# Fitting a nanobody to a carboxypeptidase regulatory-like domain

The starting design was a 116-residue nanobody (VHH) with no well-defined position on its target, a carboxypeptidase regulatory-like domain-containing protein from a Gemmatimonadota bacterium. All structures and binding effects here were predicted by computer, not measured in a lab.

Target: MSSCRLSGVVRDPSGSPVRSALVVLLPTGVGTVTGVGGEFALHLPPGRFRLQVQAAGYKWEESEELHLSRGAVVRQEIVLTPRHPAANLRPWRERLGPRASLR

Starting nanobody: QVQLVESGGGLVQPGGRLRLSCAASGFTFSDSFFQWYRQSPGTERELVAAIYGRNGIPDYGDSVKGRFTISRDNAKTTVYLEMNSLKPEDTATYYCSAFVGNRQYWGRGTQVTVSS

Folding the sequences together gives this model.
């Protein structure tokens, strides 16, 4: 079985881990969820992928295309920016009605 | 077998509304993460909305904030996307997806067309 290893950590801008973040490889749809230390690891075939990372309360992040060669071991650090009230935005918890927050 | 079946798409005029449904089966619904993606021909899939955890905390892409609402009904094992104030740029195939374990599953998609 020919595979690559992709691992990493998801953190906020202060360096604190973001647990329970979804880490998804597109277009394949293979993914995982970060642990308490923000860590994740995936075994996948060689190919071209993008990481899409999402977590409750954070802006979604999508990487540049990654090209993983046979046997590659790649480590990624991903920083997720918290959603927060900006001058023209409301946090989703403070929004009127069922509509989503703006970012 | 994990199964996600979207419905509720169609043709609607600009400013109109639609409600998409994603009926889920074959896994533990209440602990799963759900997303709606959309894709127009010649583009990559765009993450539109997500609903995280059993508490149902929603999140949205910038292009749909304030117009779309994701929700879940644990009793009916169904995820919804309520789309309001629809625009021509919302025209796409909409896909429901879910994480089950460490794998993401996809529905077949439902077409939404916004045109006068």
């Amino acid at each position: 079985m020919s595979s690559c290893r992709l691992s990493g950590v998801v953190r906020d801008p202060s360096g604190s881990p973001v647990r329970s973040a979804l880490v998804v490889l597109l277009p394949t749809g293979v993914g995982t969820v970060t642990g308490v230390g923000g860590e994740f690891a995936l075994h996948l075939p060689p190919g071209r992928f993008r990481l899409q990372v999402q977590a409750a309360g954070y802006k979604w992040e999508e990487s540049e295309e990654l090209h993983l060669s046979r046997g590659a071991v790649v480590r990624q650090e991903i920083v997720l920016t918290p959603r927060h009230p900006a001058a023209n935005l409301r946090p989703w918890r403070e929004r009127l009605g069922p509509r989503a927050s703006l970012r | 077998q994990v199964q996600l079946v979207e419905s509720g798409g169609g043709l609607v005029q600009p400013g109109g509304r639609l409600r998409l449904s994603c009926a889920a089966s074959g896994f533990t619904f209440s602990d799963s993460f759900f997303q709606w993606y959309r894709q127009s021909p010649g583009t990559e899939r765009e993450l539109v909305a997500a609903i995280y955890g059993r508490n149902g905390i929603p999140d949205y892409g910038d292009s749909v904030k304030g117009r779309f609402t994701i929700s879940r009904d644990n009793a009916k094992t169904t995820v919804y996307l309520e789309m309001n104030s629809l625009k021509p740029e919302d025209t796409a195939t909409y896909y429901c997806s879910a994480f089950v374990g460490n794998r993401q599953y996809w529905g077949r998609g439902t077409q939404v067309t916004v045109s006068s």

Numbering runs sequentially along each chain, not by an antibody scheme. Each trial mutated the incumbent, the best design so far, and was compared with it.

## 1. S30R + R54G + N55D

Binder Ser30 sat in CDR1, and Arg54 and Asn55 in CDR2, none with contacts that could be assigned. Predicted binding improved greatly, and this variant became the incumbent.

The nanobody now settled against the target's strands and neighboring loops, yet none of the new residues touched it steadily. Glycine's flexibility or the rearranged charges may have helped indirectly, but no single mutation can be credited.

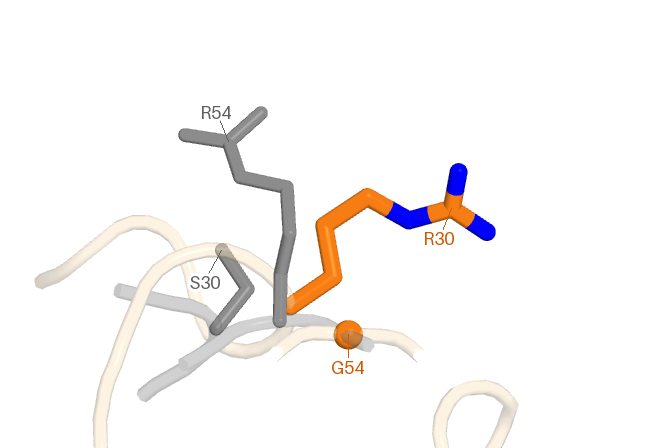
S30R and R54G, with no target residue near enough to draw; close-ups show old side chains in gray, new ones in orange and target residues in blue. The close-ups each come from a single predicted structure, whose polar contacts are dashed; the text goes by what most predictions agree on, which may be fewer bonds.

## 2. Y52I

In CDR2, Tyr52 hydrogen-bonded to target Gln54 and Trp60 and packed against Gln54, Ala55 and Ala56. With isoleucine there, predicted binding was reduced.

Ile52 still reached target Gln54 and Ala55, but its hydrocarbon side chain could not hydrogen-bond. The nanobody shifted, also losing bonds from its Tyr37 and Asp59, which suggests that tyrosine helped fix the whole orientation.

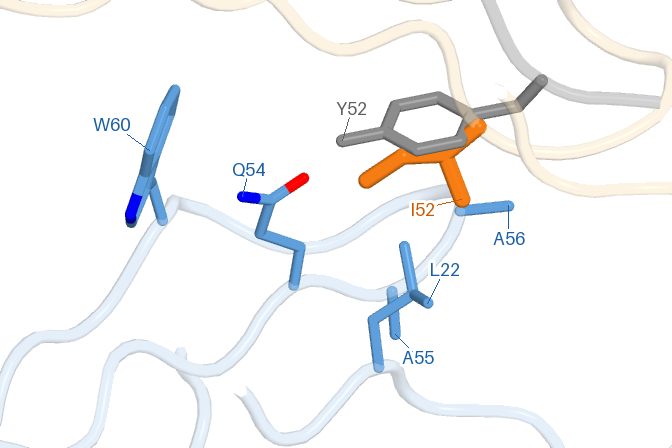
Y52I beside target Gln54, Ala55, Ala56 and Trp60.

## 3. Y52I + F99L + N102H

Y52I was joined by two CDR3 mutations. Binder Phe99 lay on target Leu22, Val24, Gly31, Thr32 and Val33, while Asn102 grazed the last three. The predicted effect was strongly negative.

No reliable pose remained. Losing both aromatic rings probably removed too much support, though histidine's share could not be separated.

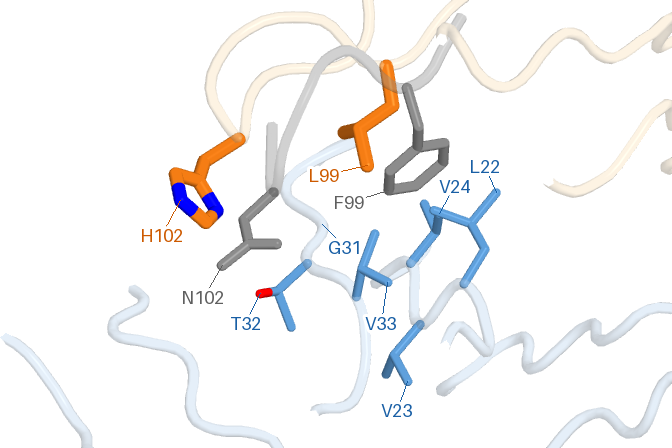
F99L and N102H with target Leu22, Val24 and Gly31 to Val33.

## 4. F33Y + I57F + F99L

Phe33 in CDR1 rested on target Leu22, Ile57 in CDR2 made no lasting contact, and Phe99 covered the largely nonpolar strand surface. Predicted binding fell sharply.

Again the nanobody had no clear placement. Leucine may have covered that surface poorly, but the added hydroxyl at 33 or the bulk at 57 could also have been responsible.

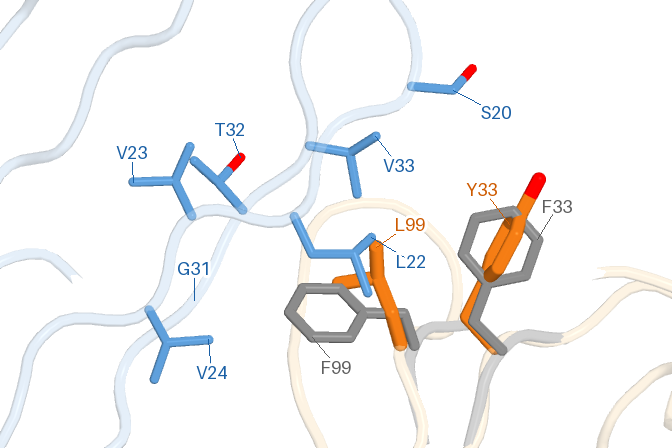
F99L and F33Y near target Leu22, Val24 and Val33.

## 5. Y52V

Valine replaced binder Tyr52, the hydrogen-bond partner of target Gln54 and Trp60. The predicted effect was negative.

Val52 packed against target Leu22, Gln54, Ala55 and Ala56 in a shifted pose, and binder Tyr37 lost its bonds to target Gln52 and Gln54. As with isoleucine, nonpolar contact apparently could not replace the polar links.

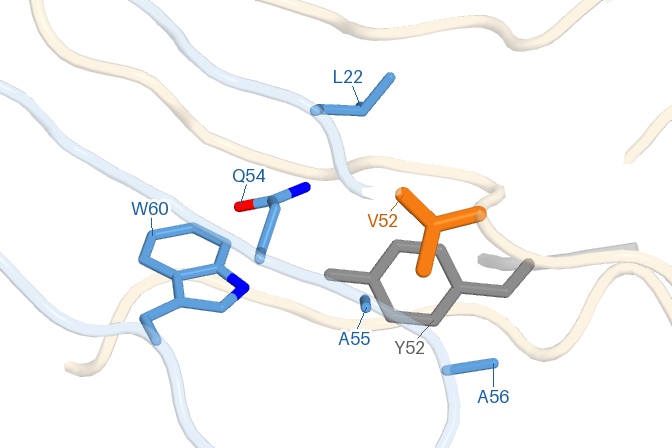
Y52V among target Leu22, Gln54, Ala55, Ala56 and Trp60.

## 6. G101A

Gly101 in CDR3 only brushed target Val33. Adding a methyl group reduced predicted binding.

Ala101 made no stable contact, and the pose moved. Binder Asn102 and Gln104 gained backbone hydrogen bonds to target Gly31 and Gly29, while Trp106 lost its hold on Gly29 and Tyr37 its bond to Gln54. The loop may have needed a backbone shape that glycine adopts more easily.

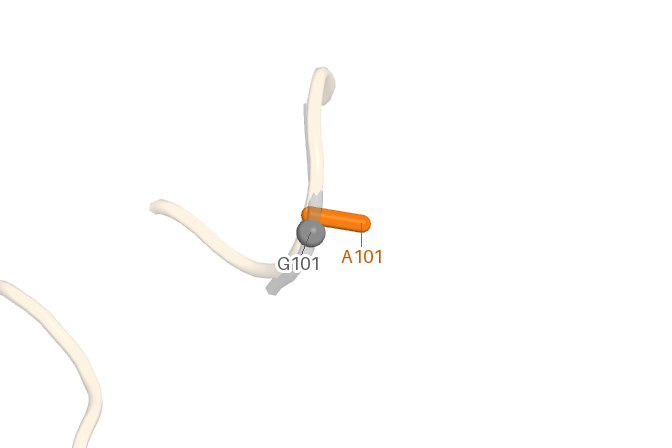
G101A, with no target residue close enough to show.

## 7. P58W

Pro58 in CDR2 had no consistent contact with the target. Tryptophan had a large negative effect on predicted binding.

The complex lost its defined arrangement, which lost side-chain contacts could not explain. Proline may have braced the backbone beside binder Asp59, or the large indole may not have fitted.

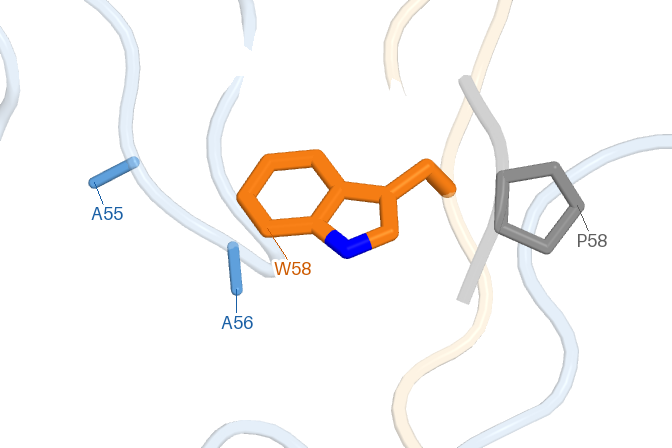
P58W near target Ala55 and Ala56.

## 8. Q35Y

Binder Gln35, at the end of CDR1, lightly touched target Leu22 and Gln54. Predicted binding was much reduced with tyrosine.

No convincing pose emerged. The light contact evidently did not guarantee spare room, and a rigid ring may have crowded the interface.

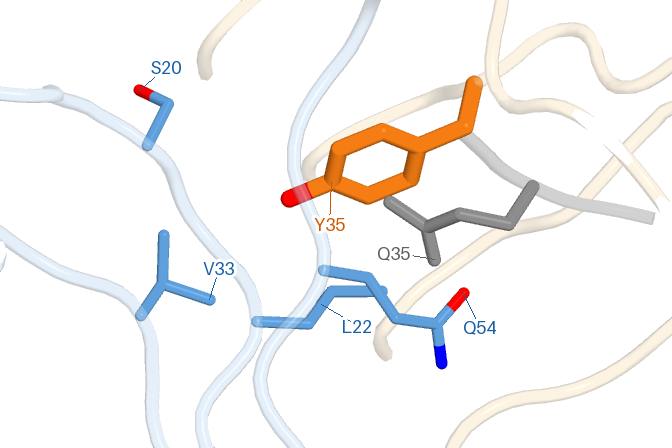
Q35Y with target Ser20, Leu22, Val33 and Gln54.

## 9. Y52S + P58R + D59E

These CDR2 mutations replaced the hydrogen-bonding Tyr52, the noncontacting Pro58 and Asp59. The aspartate packed against target Trp60 and Arg83, with a hydrogen bond to the first and a salt bridge to the second. Together they cut predicted binding severely.

The placement became uncertain. Serine kept a hydroxyl and glutamate a negative charge, but both probably at the wrong reach. Individual effects were unresolved.

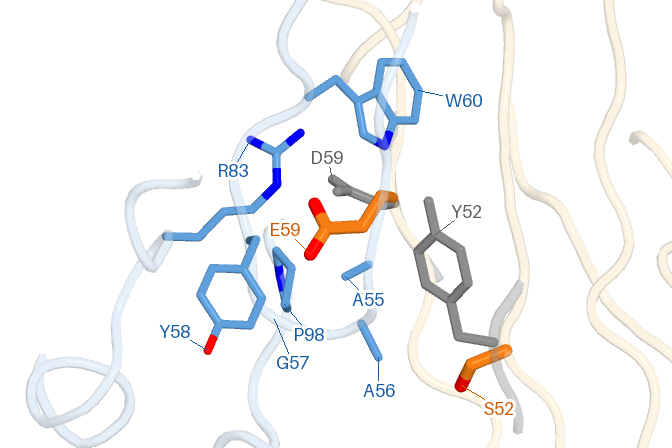
D59E and Y52S near target Ala55, Ala56, Trp60 and Arg83.

## 10. D59T

This time binder Asp59, the partner of target Trp60 and Arg83, was changed alone. Predicted binding was reduced.

The nanobody adopted a different pose, with Thr59 against target Val33. Neutral threonine cannot form a salt bridge, so the charge pair had likely helped steer the binder.

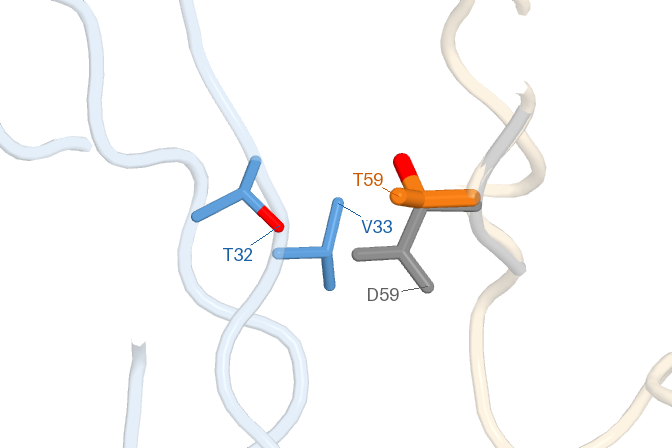
D59T with target Thr32 and Val33.

## 11. Y52F

Phenylalanine kept the ring of binder Tyr52 but lacked the hydroxyl available to target Gln54 and Trp60. The predicted effect was heavily negative.

Removing one oxygen left no dependable pose, pointing to the hydroxyl as important. The contacts did not explain why phenylalanine fared worse than isoleucine or valine.

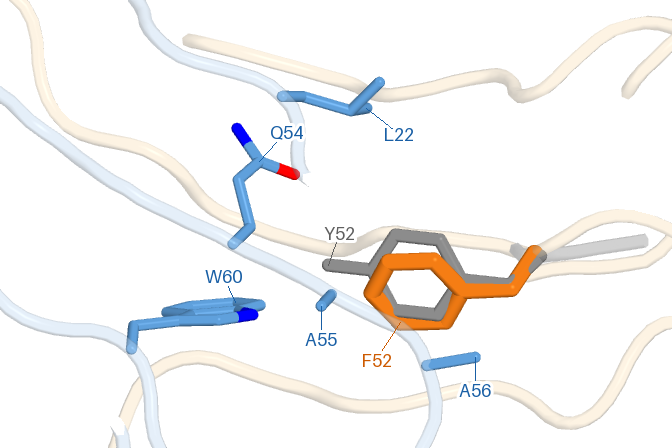
Y52F alongside target Gln54, Ala55, Ala56 and Trp60.

## 12. Q104L

Gln104 in CDR3 leaned on target Val24. Leucine improved predicted binding substantially, and the variant became the incumbent.

Leu104 packed against both Val24 and Gly29 of the target. Backbone hydrogen bonds joined it to Gly29 and binder Asn102 to Gly31, while the bonds from binder Tyr37 to Gln54 and Trp106 to Gly29 disappeared. Similar backbone pairing had not rescued G101A, so leucine's fit on this nonpolar patch probably mattered.

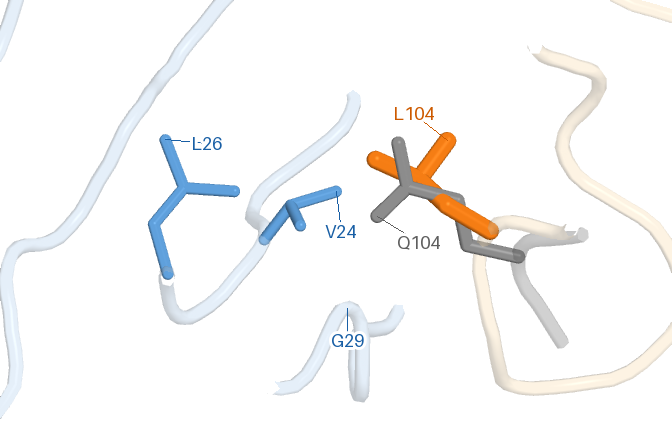
Q104L beside target Val24, Leu26 and Gly29.

## 13. L104I

Binder Leu104, lying on target Val24 and Gly29, was exchanged for its isomer. The effect on predicted binding was negative.

Ile104 kept the Val24 contact and the backbone bond but no longer packed against Gly29, and binder Tyr52 lost its bond to target Gln54. Branching closer to the backbone seemed to suit the patch less well.

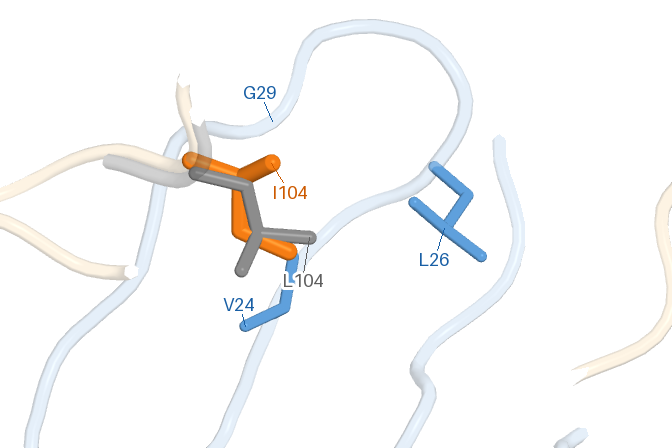
L104I beside target Val24, Leu26 and Gly29.

## 14. L104Y

Tyrosine next replaced Leu104 over target Val24 and Gly29. Predicted binding dropped steeply.

Tyr104 kept leucine's contacts, reached target Leu22 and hydrogen-bonded to Gln54, so the contacts did not account for the result. Its bulk or a partly buried hydroxyl may have carried a cost.

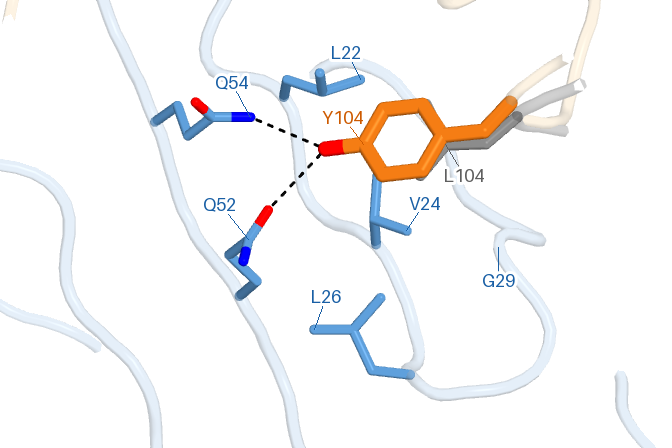
L104Y with target Leu22, Val24, Gly29 and Gln54.

## 15. A50V

Ala50 in CDR2 just reached target Gln54 and Trp60. With valine, predicted binding was essentially unchanged, and the incumbent stayed.

Val50 packed against Trp60, while binder Tyr52 traded its bond to target Gln54 for one to the Ala55 backbone. Gains and losses may have balanced.

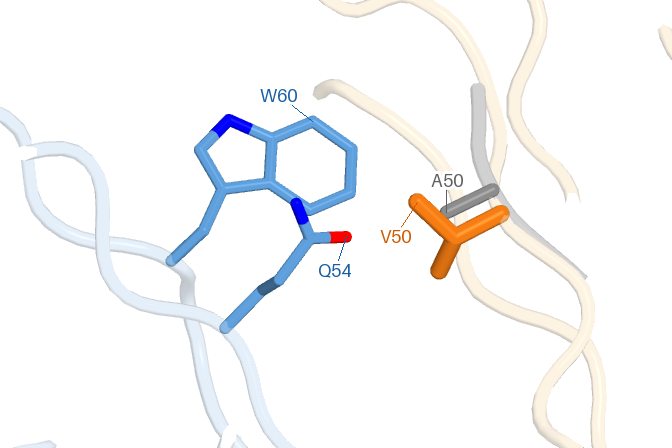
A50V next to target Gln54 and Trp60.

## 16. Y52I + F99I + N102Q

Binder Tyr52 bonded to target Gln54 and Trp60, Phe99 covered Leu22, Val24, Gly31 and Thr32, and Asn102 paired with the Gly31 backbone. Replacing all three greatly reduced predicted binding.

In a shifted pose, Ile52 packed only on target Ala55 and Ala56, Ile99 on Leu22 and Val33, and Gln102 made glancing contact. Binder Leu104 also came off Gly29. Both CDR2 and CDR3 seemed to have lost their footing.

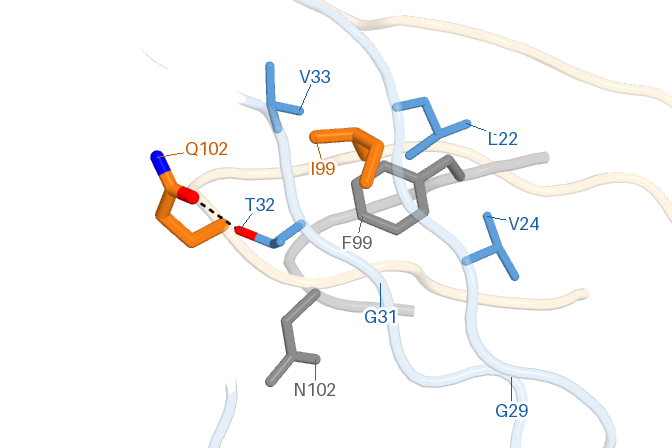
F99I and N102Q with target Leu22, Val24, Gly29 and Gly31 to Val33.

## What the target wants from a binder

The best design carried S30R + R54G + N55D + Q104L. Its predicted binding was far better than the start's, with moderate confidence in the modelled interface.

Final nanobody: QVQLVESGGGLVQPGGRLRLSCAASGFTFRDSFFQWYRQSPGTERELVAAIYGGDGIPDYGDSVKGRFTISRDNAKTTVYLEMNSLKPEDTATYYCSAFVGNRLYWGRGTQVTVSS

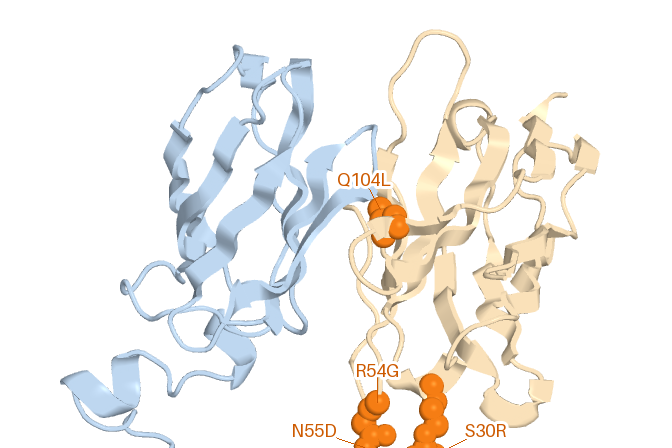
The final complex, with the target pale blue, the binder pale orange and mutated side chains as orange spheres.

The predictions favored nonpolar cover for the target's strands: binder Phe33 on Leu22, Phe99 across Leu22, Val24, Gly31 and Thr32, and Leu104 on Val24 and Gly29. Leucine beat glutamine, isoleucine and tyrosine at 104, whereas the phenylalanines were only changed in combinations. Binder residues 102 and 104 added backbone bonds to target Gly31 and Gly29.

At the target's loops, the predictions favored precise polar groups: binder Tyr52 for Trp60 and nearby Gln54, and Asp59 for Arg83. The framework contributed too, though untested, with Tyr37 on target Gln52, Glu44 paired with Arg50 and Leu47 on Trp60.

Binder position 50 tolerated valine, but the predictions argued against removing the hydroxyl at 52 or the charge at 59, putting large aromatics at 35, 58 or 104, and replacing Gly101 with alanine.